# A nanobody against a putative Sphingomonadaceae chitinase

The starting design was a 119-residue nanobody, modelled with all three of its binding loops (CDRs) against a putative chitinase from Sphingomonadaceae, possibly one domain of a larger protein. All structures and binding outcomes here were computed, and none was measured.

Target sequence: MDVRALQTAVGAKPDGVFGPVSFAALFQRCGASADRAAALAATAARYFAPYGIMDSPLRLAHFLGQVIHESGGFHYMEEIWGPTPAQQRYEGRADLGNSQPGDGKRYKGRGPIQITGRSNYRAYGQRLGIDLEGNPALAADPAIGLRIALEFWKMNGLNALADKDDVEGITHRINGGVNGLADRKAQLAKLKGWMR

Starting nanobody: QVQLVESGGGLVQAGGSLRLSCAASGSNFSIFIAGWYRQAPGKQRELVAAISSLGNTGYADSVKGRFTISRDNAKNTVYLQMNSLKPGDTAVYYCNLERIGGSGFTEYWGQGTQVTVSS

The predicted pose of the binder on its target:
Amino acid sequence: MDVRALQTAVGAKPDGVFGPVSFAALFQRCGASADRAAALAATAARYFAPYGIMDSPLRLAHFLGQVIHESGGFHYMEEIWGPTPAQQRYEGRADLGNSQPGDGKRYKGRGPIQITGRSNYRAYGQRLGIDLEGNPALAADPAIGLRIALEFWKMNGLNALADKDDVEGITHRINGGVNGLADRKAQLAKLKGWMR
Amino acid sequence: QVQLVESGGGLVQAGGSLRLSCAASGSNFSIFIAGWYRQAPGKQRELVAAISSLGNTGYADSVKGRFTISRDNAKNTVYLQMNSLKPGDTAVYYCNLERIGGSGFTEYWGQGTQVTVSS
């Protein structure tokens, strides 16, 4: 990846070191507030390279395009609880680990990939070394949510699909269909334009 | 964009066994919760068993200890082993894939396979 060219494209100093300042500029150019961009940048500077996200401009563009879509522009929200008919199906589901009364709401979808269910909170918590089962609200934290998204990306082999420029395949892996595909393609196209 | 095809239903005597299979076409089988539902005549469709993408299982009380759900992600297939069948297990059995979370709720249904348990 041409790091200096990317730094210039996002309005960072082109010093060849894509650190937290460069990532903050990147996230702000993607639409994050200054405070949100700073929180995300520290995590990106630490974890994007070990997850292979910085190995190519194509991988970075695909990862960010999906995260922008899934987070509603970096809000990393949690489900609004009704409950809806779909949310009513969370309670008492042993396959989700929701064995205790109230677990359906307690372990509702959070973060960019909307992890849902006690068992998923435990599994991602174990992978990240963070007690998400005991502290489920942390899954909505921007930095932790970004780490969960990176782990999901790795577990689902999405770098390989990004290398093939397969935005539709990645979308299928994320949501099981083509929901939001037009927006994901639009985000990807914009990001590709910066990362030439 | 997922199609589900059930197989393995049929007529069996009480106390017998059947194994249902559900083959999924399309990609991303591994991200779904796979499940089996059943609907007896005049009754609402009910969850029988489910298996999460992580392998966690859940069963209806009426089938615990008799039915086993499993999945083979390499074959895009979910199975229901049904042992010690009772006449009350007679129903149309439906395969289901569901994605909870992500960009919303997505689910797919098979056409169903008849299981008839004679006394």

Residues are numbered sequentially along each chain, without an antibody numbering scheme. CDR1 lay against the target's His172, Arg173 and Gly176, and CDR2 against its Asp95, Ser119 and Asn120. CDR3 reached between these patches, forming salt bridges with the target's Arg89 and Arg93 and hydrogen bonds with its backbone from Ile174 to Gly176.

In each round, a script introduced mutations into the incumbent, the best design up to that point. Mutated residues always belong to the nanobody.

## The CDR3 tip and the neighbouring loops

Round 1. With Gly58Phe + Gly102Asn, the predicted complex seemed far more loosely bound than the starting design. Gly58 had only grazed the target's Ala94 and Asp95, while Gly102, in CDR3, had made a backbone-to-backbone hydrogen bond with its Ile113. The variant could not be placed reliably, so its contacts are unknown. Glycine fits tight spaces and unusual backbone angles, and either replacement may have sacrificed that freedom.

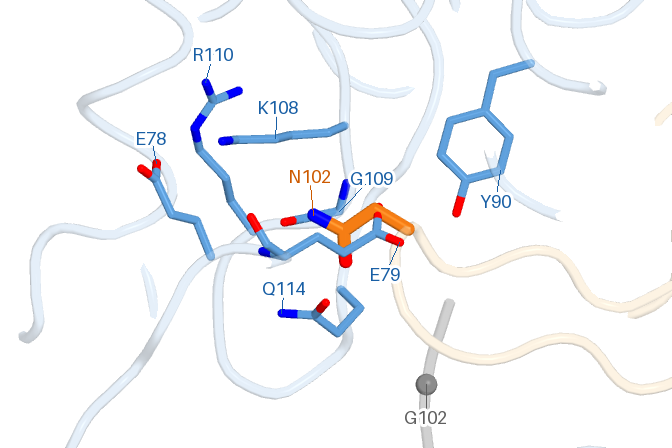
Gly102Asn laid onto the earlier pose near the target's Glu79, Tyr90 and Gln114, with the old residue gray, the new side chain orange and target residues blue. Each close-up shows one of several predicted models, with close polar atoms joined by dashes; the text goes by what most predictions agree on, which may be fewer bonds.

Round 2. Phe32Leu + Leu54Lys + Thr57Lys: predicted binding deteriorated relative to the incumbent. Phe32 had rested on the target's Gly176 and Leu54 on its Asn120, with Thr57 at the fringe of Ala94 and Asp95. No dependable pose emerged. Shrinking one nonpolar contact and charging another could both have been costly, although the three mutations cannot be separated.

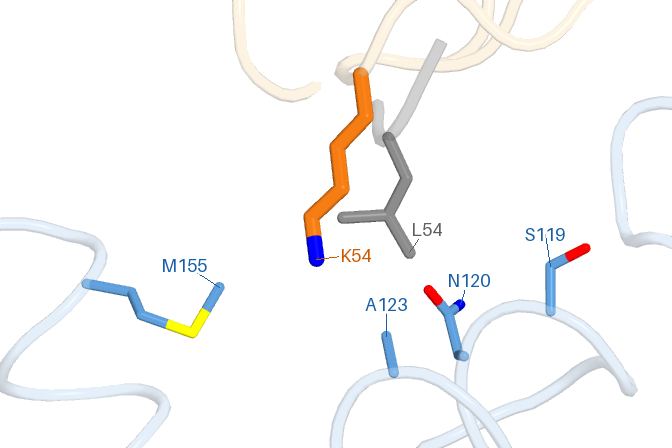
Leu54Lys beside the target's Ser119, Asn120 and Ala123.

Round 3. Here is what Ser27Ala + Ile31Leu did to the nanobody: it lowered predicted affinity sharply. Ser27 had scarcely reached the target's His172, whereas Ile31 had packed against Arg173. Leucine matches isoleucine in size but branches farther from the backbone, so shape may have mattered. With the variant's position uncertain, the contacts do not explain so large a drop.

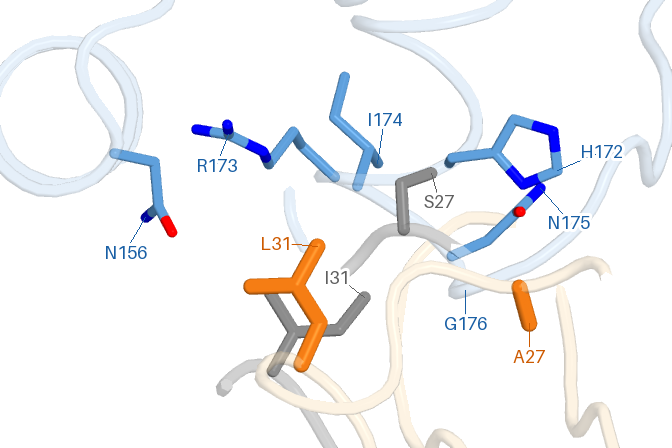
Ser27Ala + Ile31Leu near the target's His172, Arg173 and Gly176.

Round 4. With Ile31Val + Thr106Gln, the modelled complex seemed more loosely bound and had no well-defined arrangement. Valine kept isoleucine's branching but offered one carbon less to the target's Arg173. Thr106 had hydrogen-bonded to the backbone of the target's Asn175, a bond the longer glutamine might have struggled to reproduce.

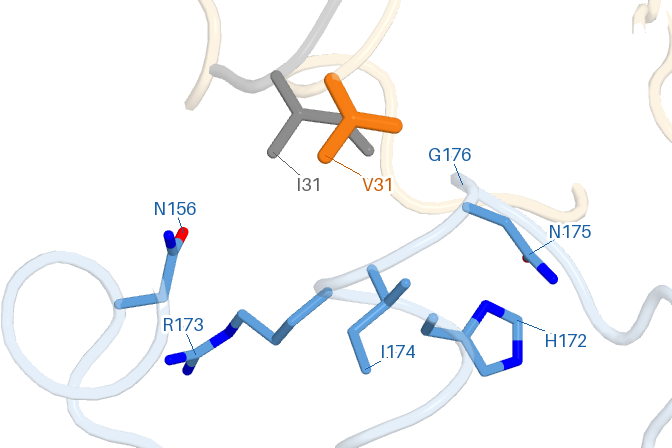
Ile31Val beside the target's Arg173 and its neighbours.

Round 5. Thr57Lys + Gly102Leu: computed binding fell below the incumbent's. Thr57 had been marginal to the interface, while Gly102 had bonded to the target's Ile113 backbone. The new pose was unresolved. Leucine may have crowded the CDR3 tip, but Thr57Lys had also appeared in round 2 and remained a suspect.

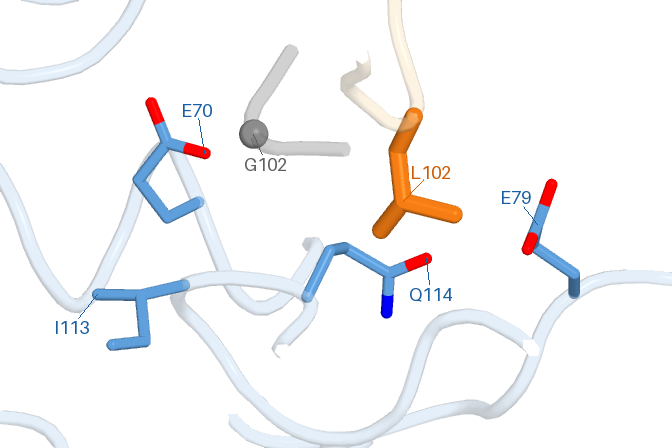
Gly102Leu laid onto the earlier pose among the target's Glu70, Glu79, Ile113 and Gln114.

Round 6. The effect of Gly102Glu + Phe105Ile + Tyr108Lys was a steep drop in predicted affinity. These mutations altered three CDR3 contacts: Gly102 with the target's Ile113, Phe105 with its Ala86, and Tyr108 with its Gly176 backbone. No trustworthy placement was found. Amide, nonpolar and acidic side chains had now all fared poorly at position 102, suggesting a need for glycine, though none was tested alone. The starting design remained the incumbent.

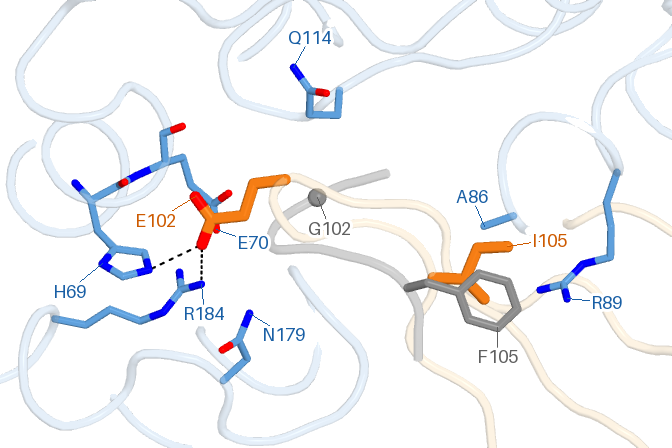
Gly102Glu + Phe105Ile with the target's Glu70, Ala86, Arg89 and Gln114.

## The patches around target Arg173 and Asp95

Round 7. With Asn28Ile + Ala50Arg, the predicted complex seemed more tightly bound, and this variant became the incumbent. Ile28 gave up asparagine's hydrogen bond to the target's Arg173 but still packed on His172 and Arg173, whose ring and carbon chain can suit a nonpolar partner. Ala50 had simply packed on the target's Asp95. Arg50 added a salt bridge to it and also packed against the target's Arg93, despite their like charges.

Elsewhere, the nanobody's Glu98 lost its salt bridge to Arg89, Gly102 its bond to Ile113, and Ser103 its bond to Arg184. The new charge pair or better packing may have outweighed these losses. Evidently, any need for Gly102 did not rest on that hydrogen bond alone.

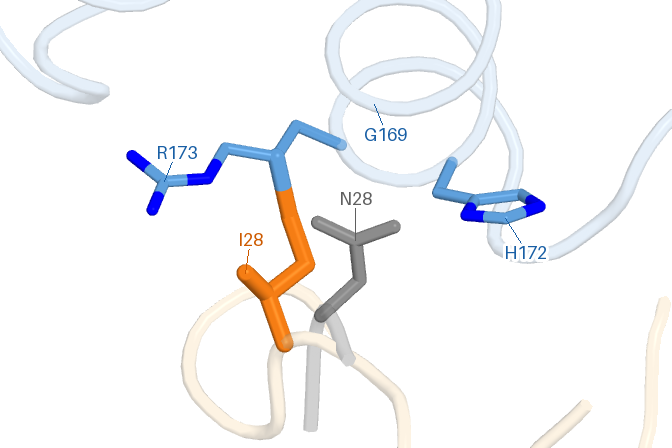
Asn28Ile against the target's His172 and Arg173.

Round 8. Ser27Ala + Thr106Trp: predicted binding deteriorated greatly against the new incumbent. Ala27 brushed the target's His172 and Gly176, where serine had made no steady contact. Thr106 had bonded to the target's Asn175 backbone and packed on Gly176, but tryptophan did neither and lay against Asn179. A new backbone hydrogen bond from Gly102 to the target's Gln114 did not compensate. Losing threonine's close fit is a plausible cause, though Ser27Ala had also been part of round 3's large drop.

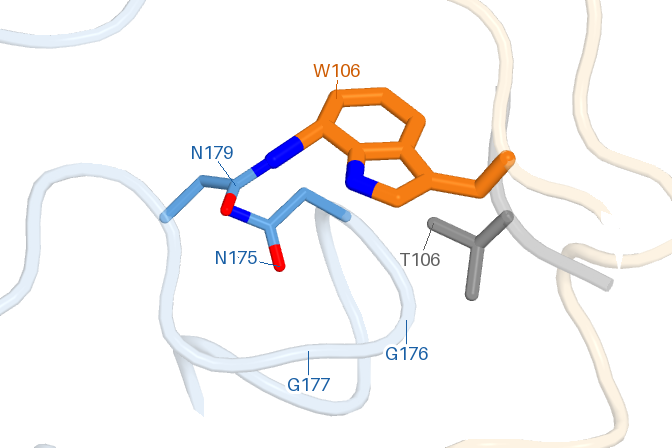
Thr106Trp near the target's Asn175, Gly176 and Asn179.

Round 9. What Ile28Gln + Arg50Lys did was lower the computed affinity. Gln28 still packed on the target's Arg173 but no longer on His172. Lys50 stayed against the target's Arg93 and Asp95, keeping the unfavourable like-charge neighbour while losing the salt bridge. Positive charge alone therefore did not secure that bridge, which may have needed arginine's reach and broad guanidinium group. Either lost contact could account for the result.

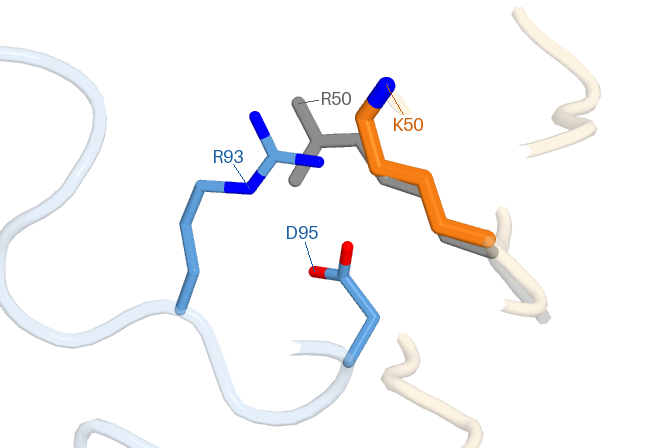
Arg50Lys beside the target's Arg93 and Asp95.

## The central contacts and their CDR1 flank

Round 10. With Ser52Ala + Ile100Ser + Ser103Ala, the modelled complex seemed much looser, and its geometry was uncertain. Ser52 had only skimmed the target's Asp95, and Ser103 its Glu70, Gln114 and Asn175. Ile100 had packed on the target's Tyr90. Replacing that nonpolar side chain with a small polar one was the likeliest cost, although two hydroxyl groups were removed alongside it.

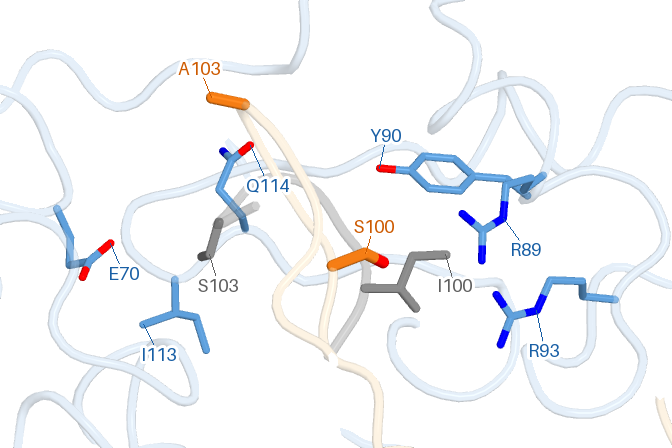
Ile100Ser + Ser103Ala with the target's Glu70, Tyr90, Arg93 and Gln114.

Round 11. Ile33Lys + Tyr108His: expected binding fell far short of the incumbent's. Ile33 had lightly touched the target's Arg93, Asp95 and Leu96, and Tyr108 had bonded to its Gly176 backbone. The variant had no reliable pose. Lysine may have added positive charge to a spot already holding two arginines, one from each protein, while histidine may have been too short to replace tyrosine.

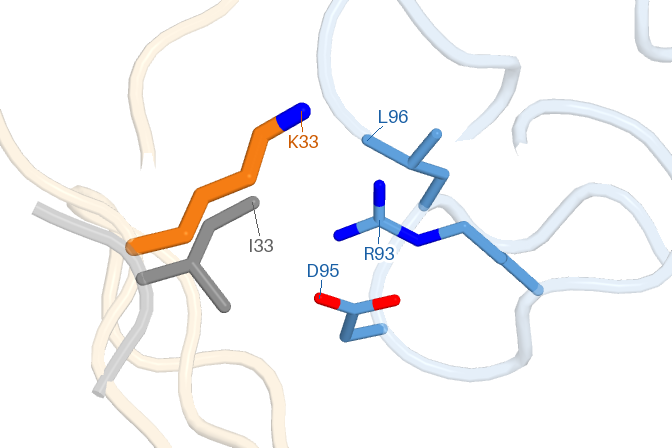
Ile33Lys near the target's Arg93, Asp95 and Leu96.

Round 12. The effect of Ile28Asp + Gly58Tyr + Tyr108His was to cut predicted affinity heavily, leaving the binding position unclear. Aspartate might have paired with the target's Arg173, but it removed the nonpolar surface that Ile28 had laid on that residue and His172. The variant also put a large ring at position 58, beside the target's Ala94 and Asp95, and again replaced the tyrosine bonded to Gly176. Both kinds of change had accompanied large drops before, so the aspartate cannot be singled out.

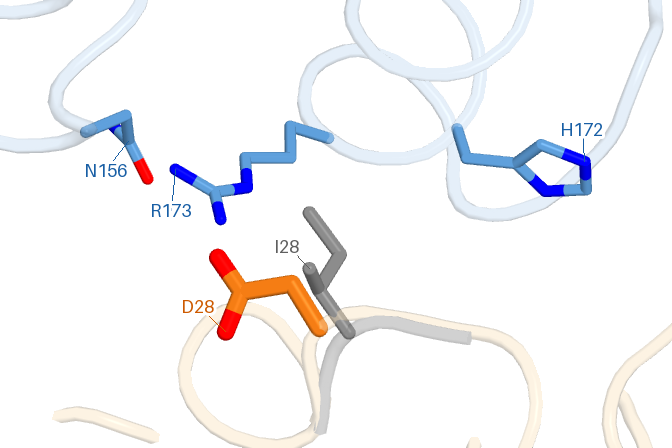
Ile28Asp beside the target's His172 and Arg173.

## CDR1 and CDR2 at the rim

Round 13. With Ser27Asp + Asn56Ile, the computed complex seemed more tightly bound, and both mutations were carried forward. Ser27 had lacked a steady partner, but Asp27 formed a salt bridge with the target's Arg173 while Ile28 stayed in place. Ile56 still packed on the target's Asp95, though it lost asparagine's hydrogen bond to Ser119, and the nanobody's Leu54 now packed on that serine. The added charge pair and the extra packing may both have helped.

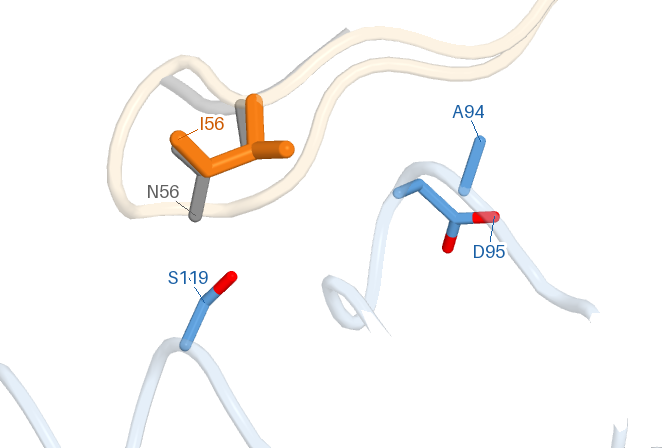
Asn56Ile near the target's Ala94, Asp95 and Ser119.

Round 14. Phe32Gln + Ile33Gln: predicted binding deteriorated severely against this incumbent. Phe32 had covered the target's Gly176, and Ile33 had just reached its Arg93, Asp95 and Leu96. The model could not settle on a pose. A glycine leaves backbone exposed for a flat ring to lie on, which may explain why neither variant replacing Phe32 did well. Two polar substitutions could also have unsettled CDR1 itself.

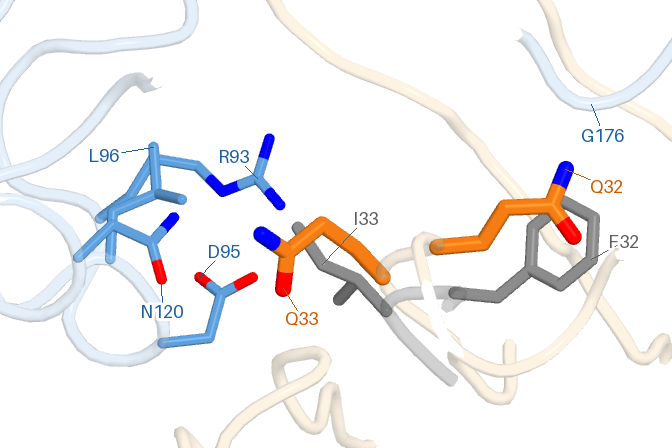
Phe32Gln + Ile33Gln with the target's Arg93, Asp95, Leu96 and Gly176.

## CDR3 between target Leu96 and Asn179

Round 15. Here is what Ser53Thr + Ile100Val + Gly104Gln did: it raised predicted affinity, giving a new incumbent. Thr53 made slight contact with the target's Asn120, where serine had no steady partner. Ile100 had by now been packing on the target's Tyr90 and Leu96, and the smaller but still nonpolar valine packed on Leu96 and Thr116. Gly104 had only grazed the target's Asn179, whereas Gln104 bonded to it through its own backbone and also hydrogen-bonded to the target's His69.

Nearby, the nanobody's Phe105 gained packing on Gln114 and Asn175, while Arg99 lost its packing on Asn175. Thr106 exchanged its earlier bond to the Asn175 backbone for a backbone-to-backbone one. CDR3 appears to have reseated, perhaps helped by the glutamine, but no mutation was isolated.

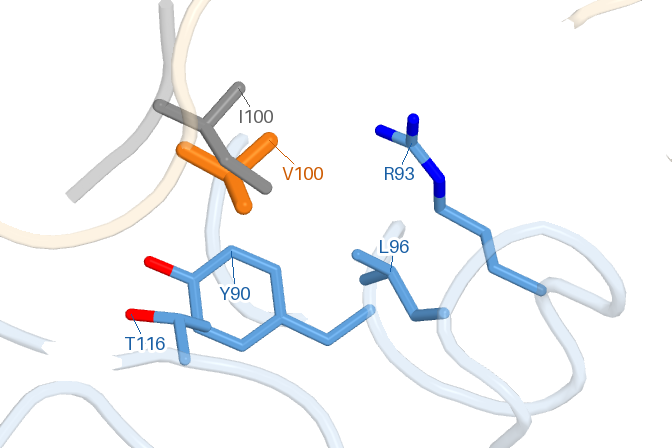
Ile100Val among the target's Tyr90, Arg93, Leu96 and Thr116.

## The assembled interface

The round 15 design was the best overall, with a confidently modelled interface and far better predicted binding than the start. It carried Ser27Asp + Asn28Ile + Ala50Arg + Ser53Thr + Asn56Ile + Ile100Val + Gly104Gln.

Final nanobody: QVQLVESGGGLVQAGGSLRLSCAASGDIFSIFIAGWYRQAPGKQRELVARISTLGITGYADSVKGRFTISRDNAKNTVYLQMNSLKPGDTAVYYCNLERVGGSQFTEYWGQGTQVTVSS

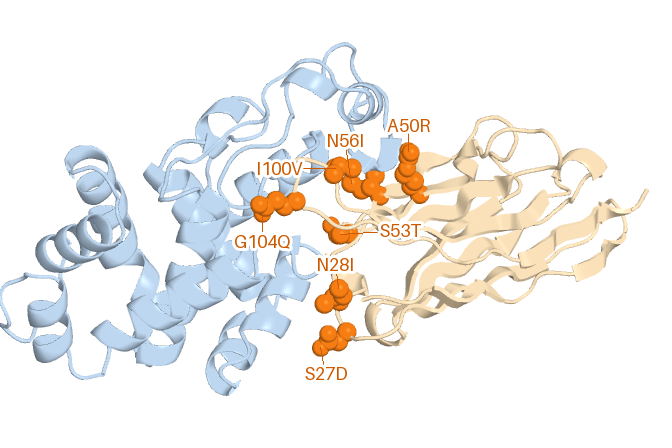
The whole final complex, with the target pale blue, the nanobody pale orange and side chains that differ from the start as orange spheres.

## What this target wants from a binder

Because mutations always came in groups, these preferences are inferences. Around the target's His172, Arg173 and Gly176, the predictions favor an acid at binder position 27 beside nonpolar packing from Ile28, Ile31 and Phe32. At the target's Asp95 and Arg93, they favor salt bridges from the binder's Arg50 and Glu98 respectively, with nonpolar Ile56 on Asp95 and Leu54 on Ser119, Asn120 and Ala123.

In CDR3, they favor a branched nonpolar residue at 100 near the target's Leu96 and Thr116, glycine at 102, a hydrogen-bonding glutamine at 104 toward His69, and Phe105 against Gln114 and Asn175. The binder's Arg99, Thr106 and Tyr108 supplied hydrogen bonds along the target's backbone from Ile174 to Gly176.

The predictions argue against polar replacements at binder positions 32, 33 and 100, against giving up isoleucine at 28, and against aromatic rings at 58, longer side chains at 106 and replacing Tyr108. Even the conservative-looking Ile31Leu, Ile31Val and Arg50Lys appeared only in designs predicted to bind more weakly, so this target seems to ask for the shape of a side chain as well as its chemical class.